The target is adenylyl-sulfate kinase from Clostridium acetobutylicum.

Target sequence: MNNKKSTNVVWQETKIKRQNREKMLKQKGAVLWFTGLSGSGKSTVASALEKKLYEMGYLTYLLDGDNLRYGLNSDLGFKSEDRTENIRRVSEVAKLFADAGIITITTFISPFIEDRNNARKLLGKDFVEVYIDCPIEVCEKRDPKGIYKKARNGEIKNFTGIDSPYEKPEKPEITVETYKDTEEKCVDNIIEYLKQHKIL

Starting minibinder: RRARRAYQRALLRALAHVERAYRESVGPDDHEKIEAFRDFLARGYARILGSEEAYEAARRYLERQ

Predicted complex (target, then binder):
């Protein structure tokens, strides 16, 4: 039993390949990488998209940043290094799911262009960047969890958009404008893109 | 250390969800495809964790689903 190669584990490809799995599922794997400020409507649009895709007969999996305190992010703080490592971990999980033929939706803020570029390099053509465009002033007015107030009074440090930067995507595949469009229109725009690019 | 175990459990639960949906999609009687898919998921789990011991843990977990 050889258990020693923890960092360089290389597994032989199985006889069932990505294309075979996708044919069985009658769908293509993809990673819909949402990025946007807290309070931008990111989770709301993602959940509605997941529901719509399910109703259309697609197998999806939502990796929700708010739920990861139990799991993928529970050991990470909110410093830049911790966010970068979280993004790396999420990217590897997303890659596994896309290779399985699953449409994966991720809803992490993922504030840094370099981190999103690293995810893009890893995921290749599976990577669909979905920018949730909402001005910070609107997000802060909404403040649905009171977290902007806590960040402004110092209770939360390294808060994205206040004392930590958010770097807008330069060339996202999809931009949705939650400050002026309905949830349904945002979802329909994403689905239209997916159909046009033959992901659906 | 405690967070690492929470990470591992969350990933295993996600893999089990995906395995179940796959099994329901291809049909529960297609044992060859189901077995190949479990192997694929367990290999991915081991690669993500960087641990060959993780393969067997994932196999046992998925087979109980």

Every structure and every change in binding described here is a computed prediction, not a measurement.

The first mutant puts isoleucine in place of Ala6, in the binder's first helix, and predicted affinity is about the same. Neither version settles into a reliable position on the target, so there are no contacts to compare. The starting design remains the parent sequence, the best so far and the one on which the next mutant is built.

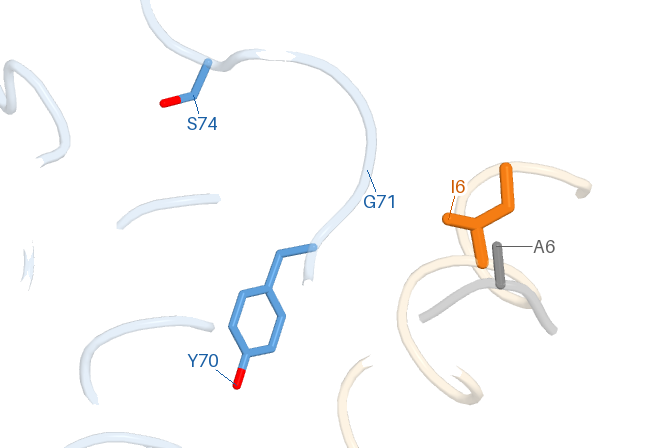
Isoleucine (orange) in place of binder Ala6 (gray), with target Tyr70, Gly71 and Ser74 (blue). Throughout, dashed lines are the polar contacts of just the one model drawn; the text follows the consensus of the predictions, so the two can differ.

Tyrosine in place of Ala6 also leaves predicted binding essentially unchanged. The binder's placement is still uncertain, so an aromatic ring here does no more to anchor it than a branched aliphatic side chain. Alanine stays.

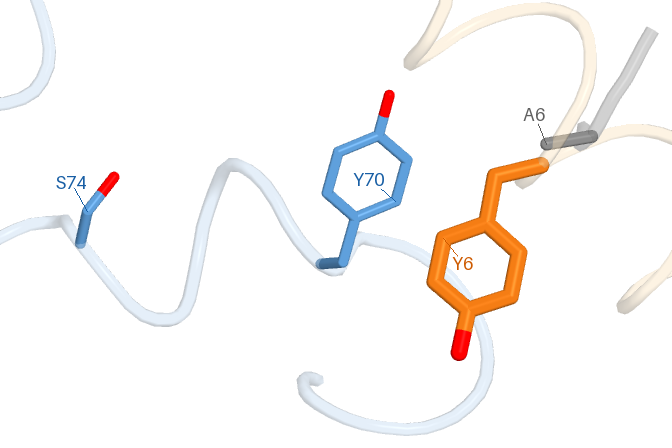
Tyrosine in place of binder Ala6, with target Tyr70 and Ser74.

In the second helix, glutamate in place of Phe37 makes no real difference to predicted affinity. Trading an aromatic ring for a negative charge is a drastic change, but with neither version convincingly docked, it says little about what the position needs in a formed interface. The parent sequence keeps phenylalanine.

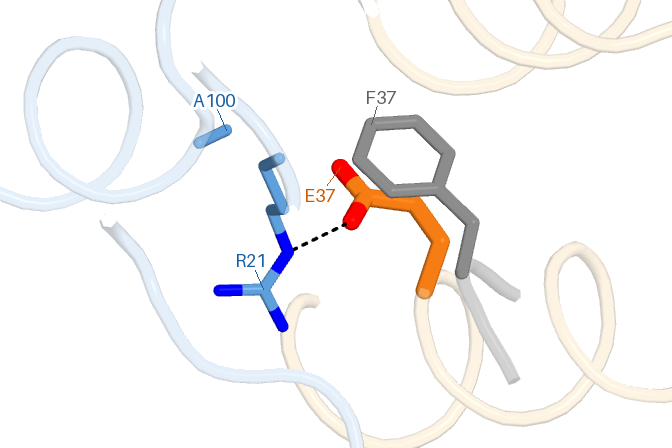
Glutamate in place of binder Phe37, with target Arg21 and Ala100.

With asparagine in place of Glu52, in the third helix, the mutant is predicted to bind about as well as the parent sequence. The glutamate has no dependable contacts to compare, and the asparagine only grazes target Val9. Removing this negative charge seems to achieve little on its own, and the substitution is dropped.

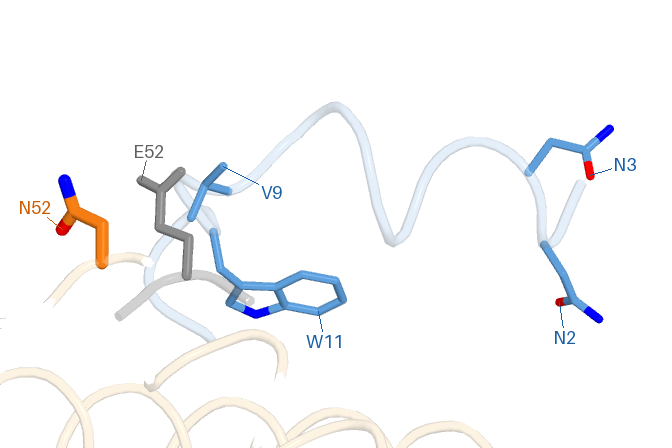
Asparagine in place of binder Glu52, with target Asn2, Asn3, Val9 and Trp11.

Lysine in place of Ser25, near the end of the first helix, is predicted to make the binder bind far more tightly. Where the serine version has no well-defined position, this one docks with its lysine against target Leu25 and Leu59, hydrogen-bonded to the backbone of target Gly57.

Lysine is more than a charge. Its long hydrocarbon stem can lie along leucines while its amino group reaches a backbone carbonyl, and that combination plausibly helps hold this end of the helix in place. The mutant becomes the parent sequence.

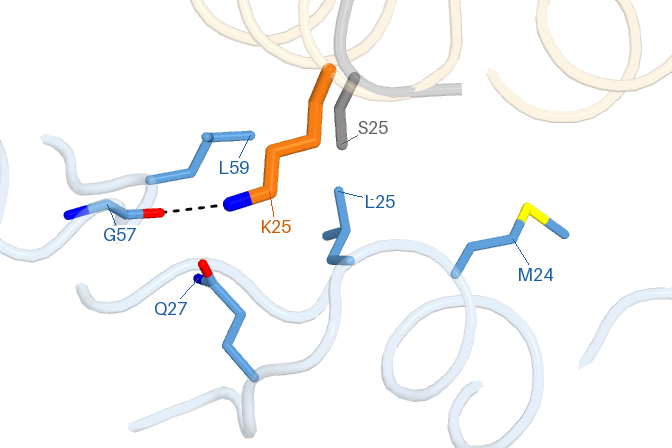
Lysine in place of binder Ser25, with target Met24, Leu25, Gln27, Gly57 and Leu59.

Next comes proline in place of Glu52, and predicted affinity is higher. The glutamate only brushes target Trp11, whereas the proline rests against it, although binder Leu11 loses its contact with target Val93. Proline's nonpolar ring pairs well with aromatic side chains, and it is usually tolerated at the beginning of a helix, where this one sits. Either property may contribute. Asparagine was tried here before Lys25 was present, so the two substitutions are not directly comparable. Pro52 joins Lys25 in the parent sequence.

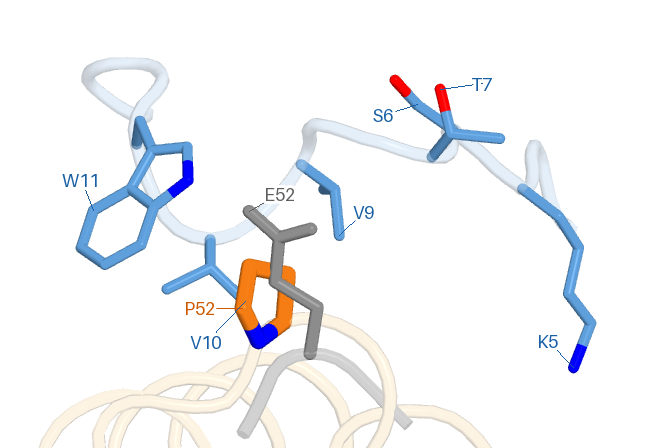
Proline in place of binder Glu52, with target Lys5, Ser6, Thr7, Val9, Val10 and Trp11.

Aspartate in place of Arg59, further along the third helix, leaves predicted affinity about where it was. Neither side chain has a lasting contact with the target. Elsewhere, binder Arg47 gains a salt bridge to target Glu92 but also approaches the like charge of target Lys95. Binder Lys25 loses a hydrogen bond to the backbone of target Leu25, and binder Arg43 lets go of target Val9. These changes may roughly cancel, and Arg59 is retained.

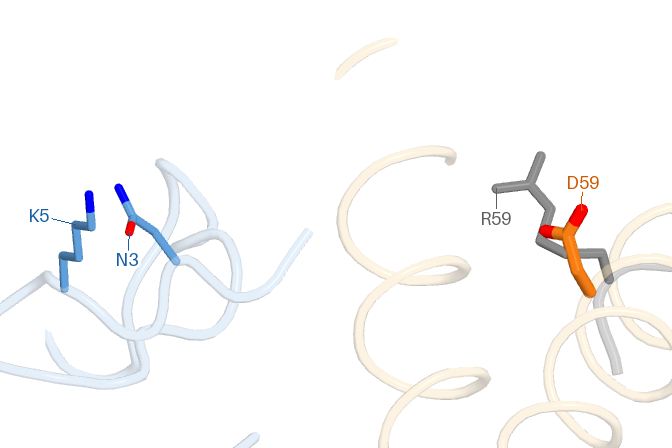
Aspartate in place of binder Arg59, with target Asn3 and Lys5.

A mutant with arginine in place of Ala21, in the first helix, is predicted to bind with similar strength. The alanine sits against target Leu59, while the arginine lies on target Leu96 and forms a salt bridge with Asp99. However, the whole binder is docked differently. The salt bridge belongs to an alternative arrangement, so it cannot be read as an addition to the existing interface. Ala21 stays.

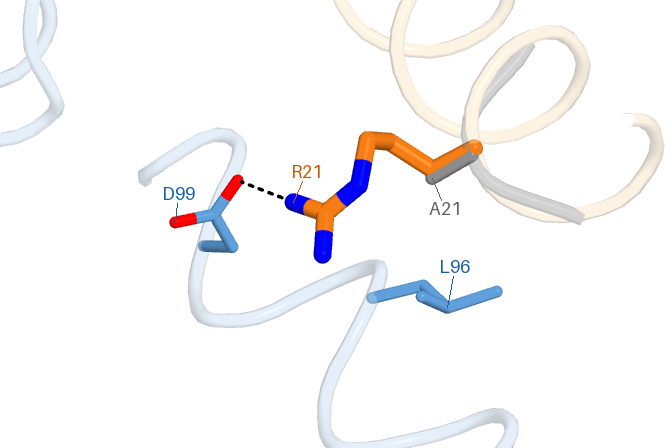
Arginine in place of binder Ala21, with target Leu96 and Asp99 and the parent binder overlaid on the new pose.

With arginine in place of Phe40, in the second helix, predicted affinity is far lower. The phenylalanine nestles among target Arg21, Leu96, Asp99 and Ala100, and the mutant no longer has a reliable position on the target at all. The nearby aspartate might seem to invite a positive charge, but the ring probably matters because it covers the nonpolar surfaces of Leu96 and Ala100. Arginine is costly to bury and could also be repelled by target Arg21. The substitution is rejected.

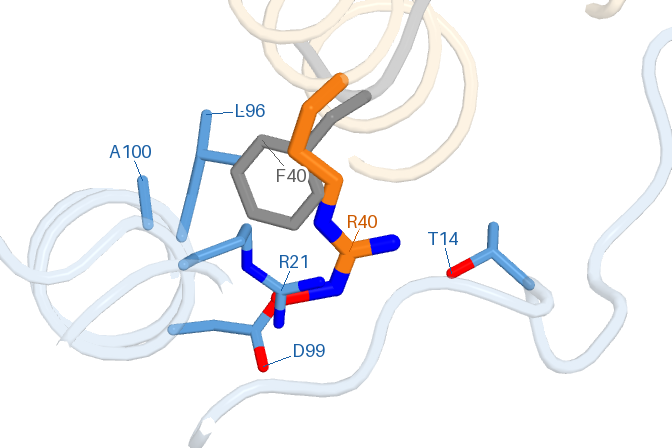
Arginine in place of binder Phe40, with target Thr14, Arg21, Leu96, Asp99 and Ala100.

Glutamine in place of Ala21 produces no appreciable change in predicted binding. As with arginine, the binder adopts another arrangement, in which position 21 meets target Leu96 instead of Leu59. Both longer side chains relocate the binder, one charged and one neutral, which suggests that the original arrangement has little room here. The parent sequence keeps alanine.

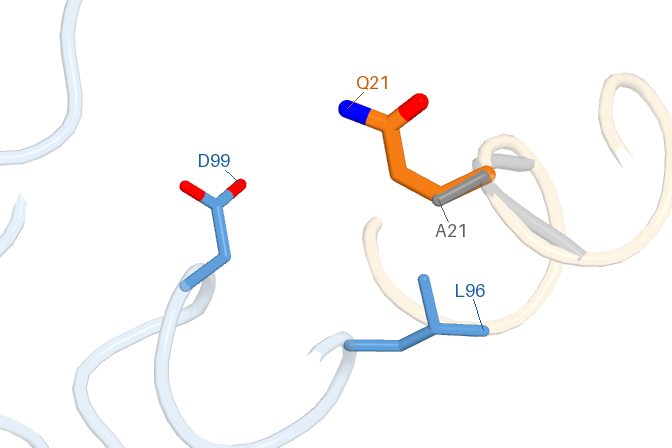
Glutamine in place of binder Ala21, with target Leu96 and Asp99 and the parent binder overlaid on the new pose.

Tyrosine in place of His31, early in the second helix, gives a mutant predicted to bind slightly more weakly. Neither residue engages the target consistently, and the differences appear far away, near the binder's N-terminus. Binder Tyr7 trades target Leu72 for Tyr70 and a hydrogen bond to the backbone of Arg89. Binder Ala3 and Ala10 lose touch with target Asp75 and Gly71, respectively, and binder Arg4 comes close to the positive charge of target Arg89. This might account for the small loss, though the contacts do not show how position 31 brings it about. His31 is kept.

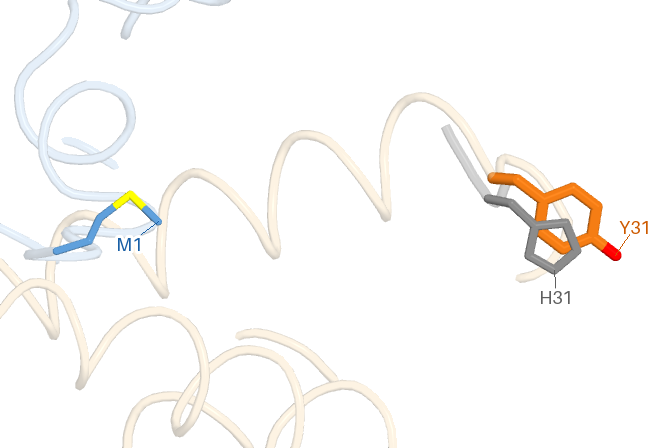
Tyrosine in place of binder His31, with target Met1.

When glutamate is put in place of Phe40, the binder is predicted to bind far more weakly. The glutamate forms a salt bridge with target Arg21, but the ring's packing against Arg21, Leu96, Asp99 and Ala100 is gone. The binder also shifts, pulling its Ala10 away from target Gly71 and Leu72. Both a positive and a negative side chain fare badly at position 40, which points to nonpolar packing as what this site needs. An ion pair appears to be a poor replacement, and phenylalanine stays.

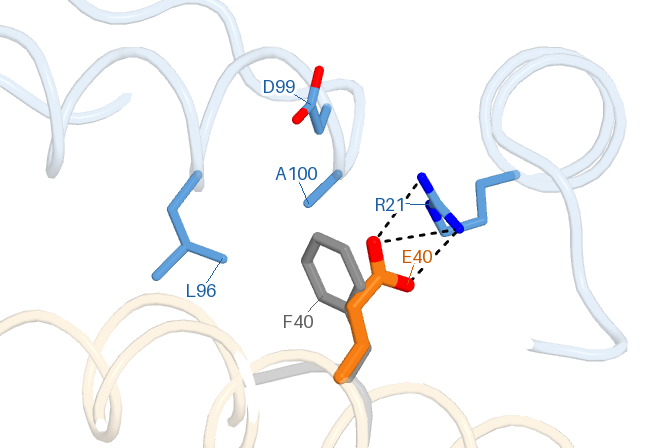
Glutamate in place of binder Phe40, with target Arg21, Leu96, Asp99 and Ala100.

Threonine in place of Lys25 leaves predicted affinity roughly level. The lysine lies against target Leu25 and Leu59 and hydrogen-bonds to the backbones of Leu25 and Gly57. The threonine makes no persistent contact, and the binder docks in a different way. Lysine's contacts therefore seem to support one particular arrangement without being the only route to this level of predicted binding. The contacts do not explain why threonine does so well when the similar serine did not, though Pro52 is now present too. Lys25 remains.

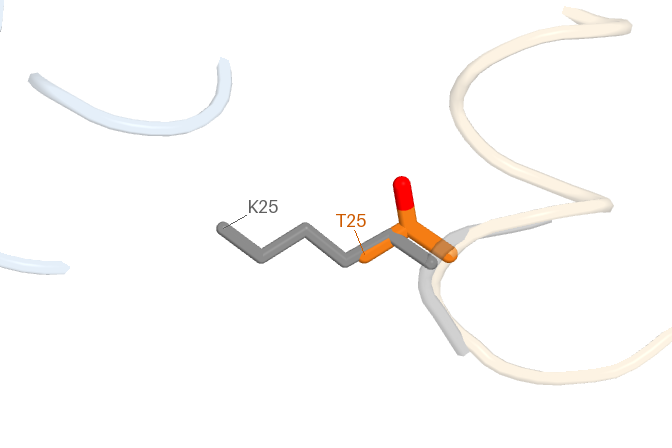
Threonine in place of binder Lys25, with the parent binder overlaid on the new pose and no target residue near enough to draw.

Predicted affinity is far lower with methionine in place of Gly44, in the second helix. The glycine makes only glancing contact with target Leu96, and the methionine mutant has no dependable docking position. A glycine beside a hydrophobic residue can look like a gap waiting to be filled. Here it more likely lets the helix approach the target closely, one turn from binder Phe40, leaving no space for a long side chain. Glycine is retained.

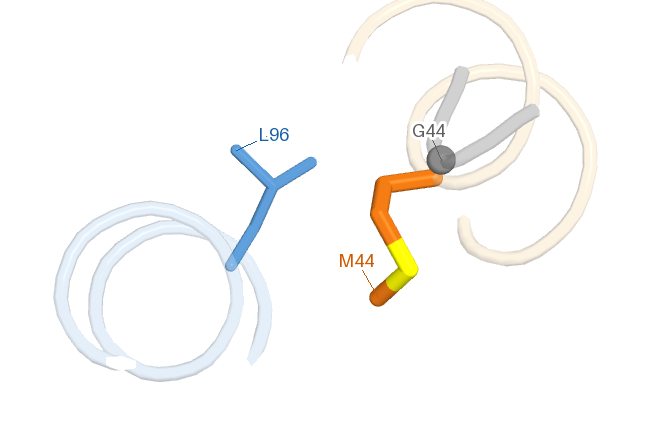
Methionine in place of binder Gly44, with target Leu96.

Arginine in place of His31 has little effect on predicted binding. Like histidine and tyrosine, it finds no stable partner on the target. Elsewhere, binder Leu11, Ala14 and Tyr55 pick up contacts with target Val93, Phe97 and Ser6, respectively. Extra contacts in a model do not always mean higher predicted affinity, and the parent sequence is unchanged.

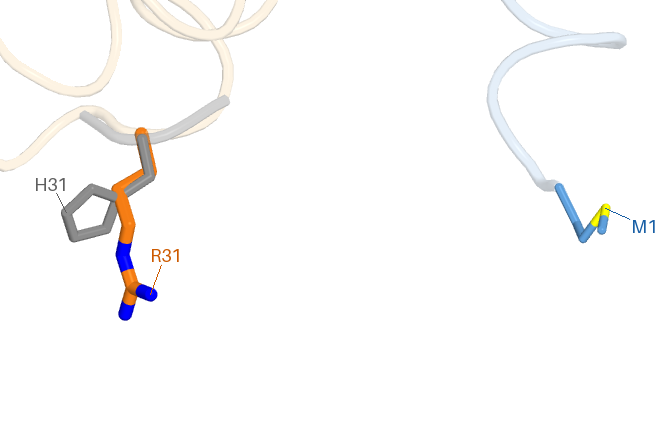
Arginine in place of binder His31, with target Met1.

With aspartate in place of Glu56, in the third helix, the mutant is predicted to bind more weakly. The glutamate has no regular contact with the target, while the shorter aspartate hydrogen-bonds to target Ser6. Binder Leu11 and Glu53 also gain contacts with target Val93 and Asn3, but binder Lys25 loses both its packing and its backbone hydrogen bond with target Leu25. That loss may outweigh the gains, and aspartate's lower tendency to form a helix could add to the cost. Glu56 stays.

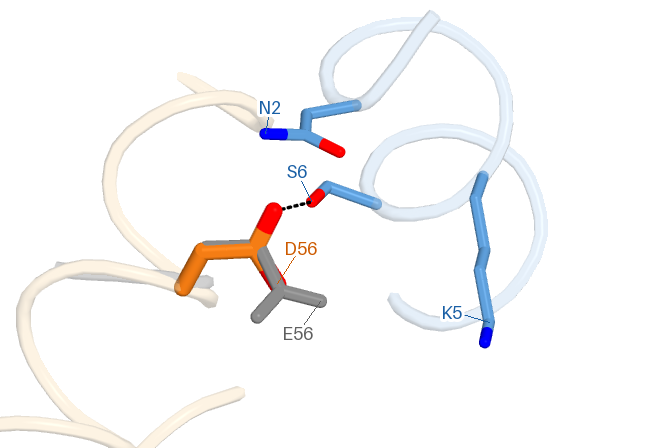
Aspartate in place of binder Glu56, with target Asn2, Lys5 and Ser6.

Asparagine in place of Arg4, in the loop before the first helix, gives about the same predicted affinity. The arginine has no settled contact, whereas the asparagine hydrogen-bonds to target Arg89. Its neighbors rearrange too. Binder Ala6 meets target Tyr70, and binder Tyr7 leaves target Leu72 for Leu68 and the backbone of Arg89, while binder Ala3 and Ala10 part from target Asp75 and Gly71. The exchange looks roughly even, and it is not carried forward.

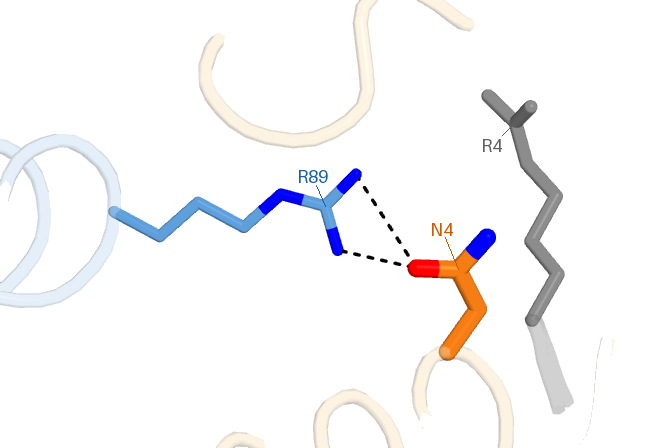
Asparagine in place of binder Arg4, with target Arg89.

Serine in place of Arg4 yields a mutant predicted to bind slightly more tightly. Unlike the arginine, the serine rests against target Asp75, taking over that contact from binder Ala3. Meanwhile, binder Lys25 loses its hydrogen bond to the backbone of target Leu25, and binder Arg43 its packing with target Val9. Removing a positive charge near target Arg89 is unlikely to be the whole explanation, since asparagine does that too. Serine's small size may simply fit better beside Asp75. The substitution is kept.

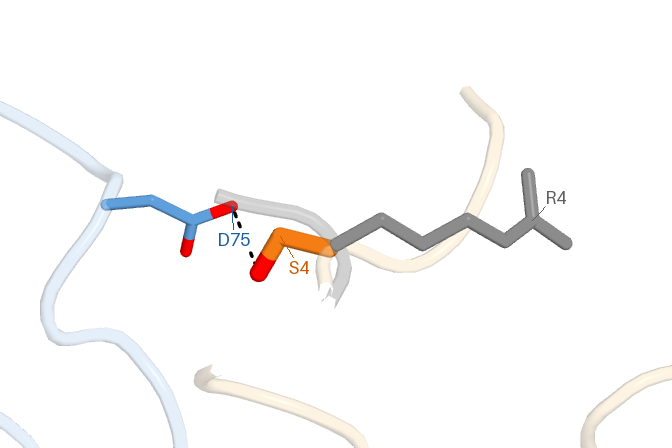
Serine in place of binder Arg4, with target Asp75.

The best design of the series thus carries Ser4, Lys25 and Pro52. It is predicted to bind far more tightly than the starting design, and its interface is modelled with confidence.

Final sequence: RRASRAYQRALLRALAHVERAYREKVGPDDHEKIEAFRDFLARGYARILGSPEAYEAARRYLERQ

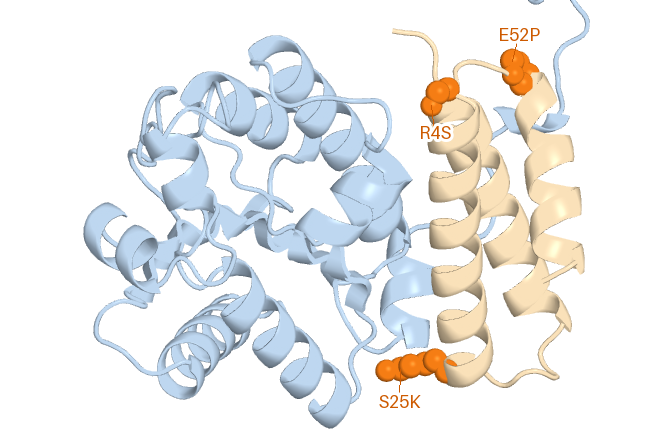
The whole final complex, with the target in pale blue, the binder in pale orange and the side chains of binder Ser4, Lys25 and Pro52 as orange spheres.

Against this target, the predictions favor a largely nonpolar interface with polar contacts around it. On the binder's first helix, Tyr7 and Ala10 cover target Leu72, Leu11 meets Val93, and Ala14, Leu15, His17 and Val18 gather around target Tyr61 and Phe97. Binder Tyr22 and Val26 lie against target Met24. On the second helix, Phe37, Phe40 and Ile48 span the target surface around Arg21, Leu96 and Ala100. Binder Arg43 hydrogen-bonds to the backbone of target Val9, Val10 and Gln12, and binder Arg1 pairs with target Asp82. Most of these positions were never varied, so their roles rest on the modelled structure alone.

The clearest preferences are for keeping a large nonpolar ring at binder position 40 and very little bulk at 44. At 25, lysine suits target Leu25, Leu59 and the nearby backbone, although threonine does comparably in another arrangement. Alanine at 21 preserves the docking that longer side chains change for no predicted gain. Proline is favored at 52, possibly through target Trp11, though that contact is not a firm feature of the final model, and serine offers a small advantage at 4.

The predictions argue against either charge at 40, a long side chain at 44, aspartate at 56 and, mildly, tyrosine at 31. They also give no reason to sacrifice nonpolar packing for a new salt bridge or hydrogen bond.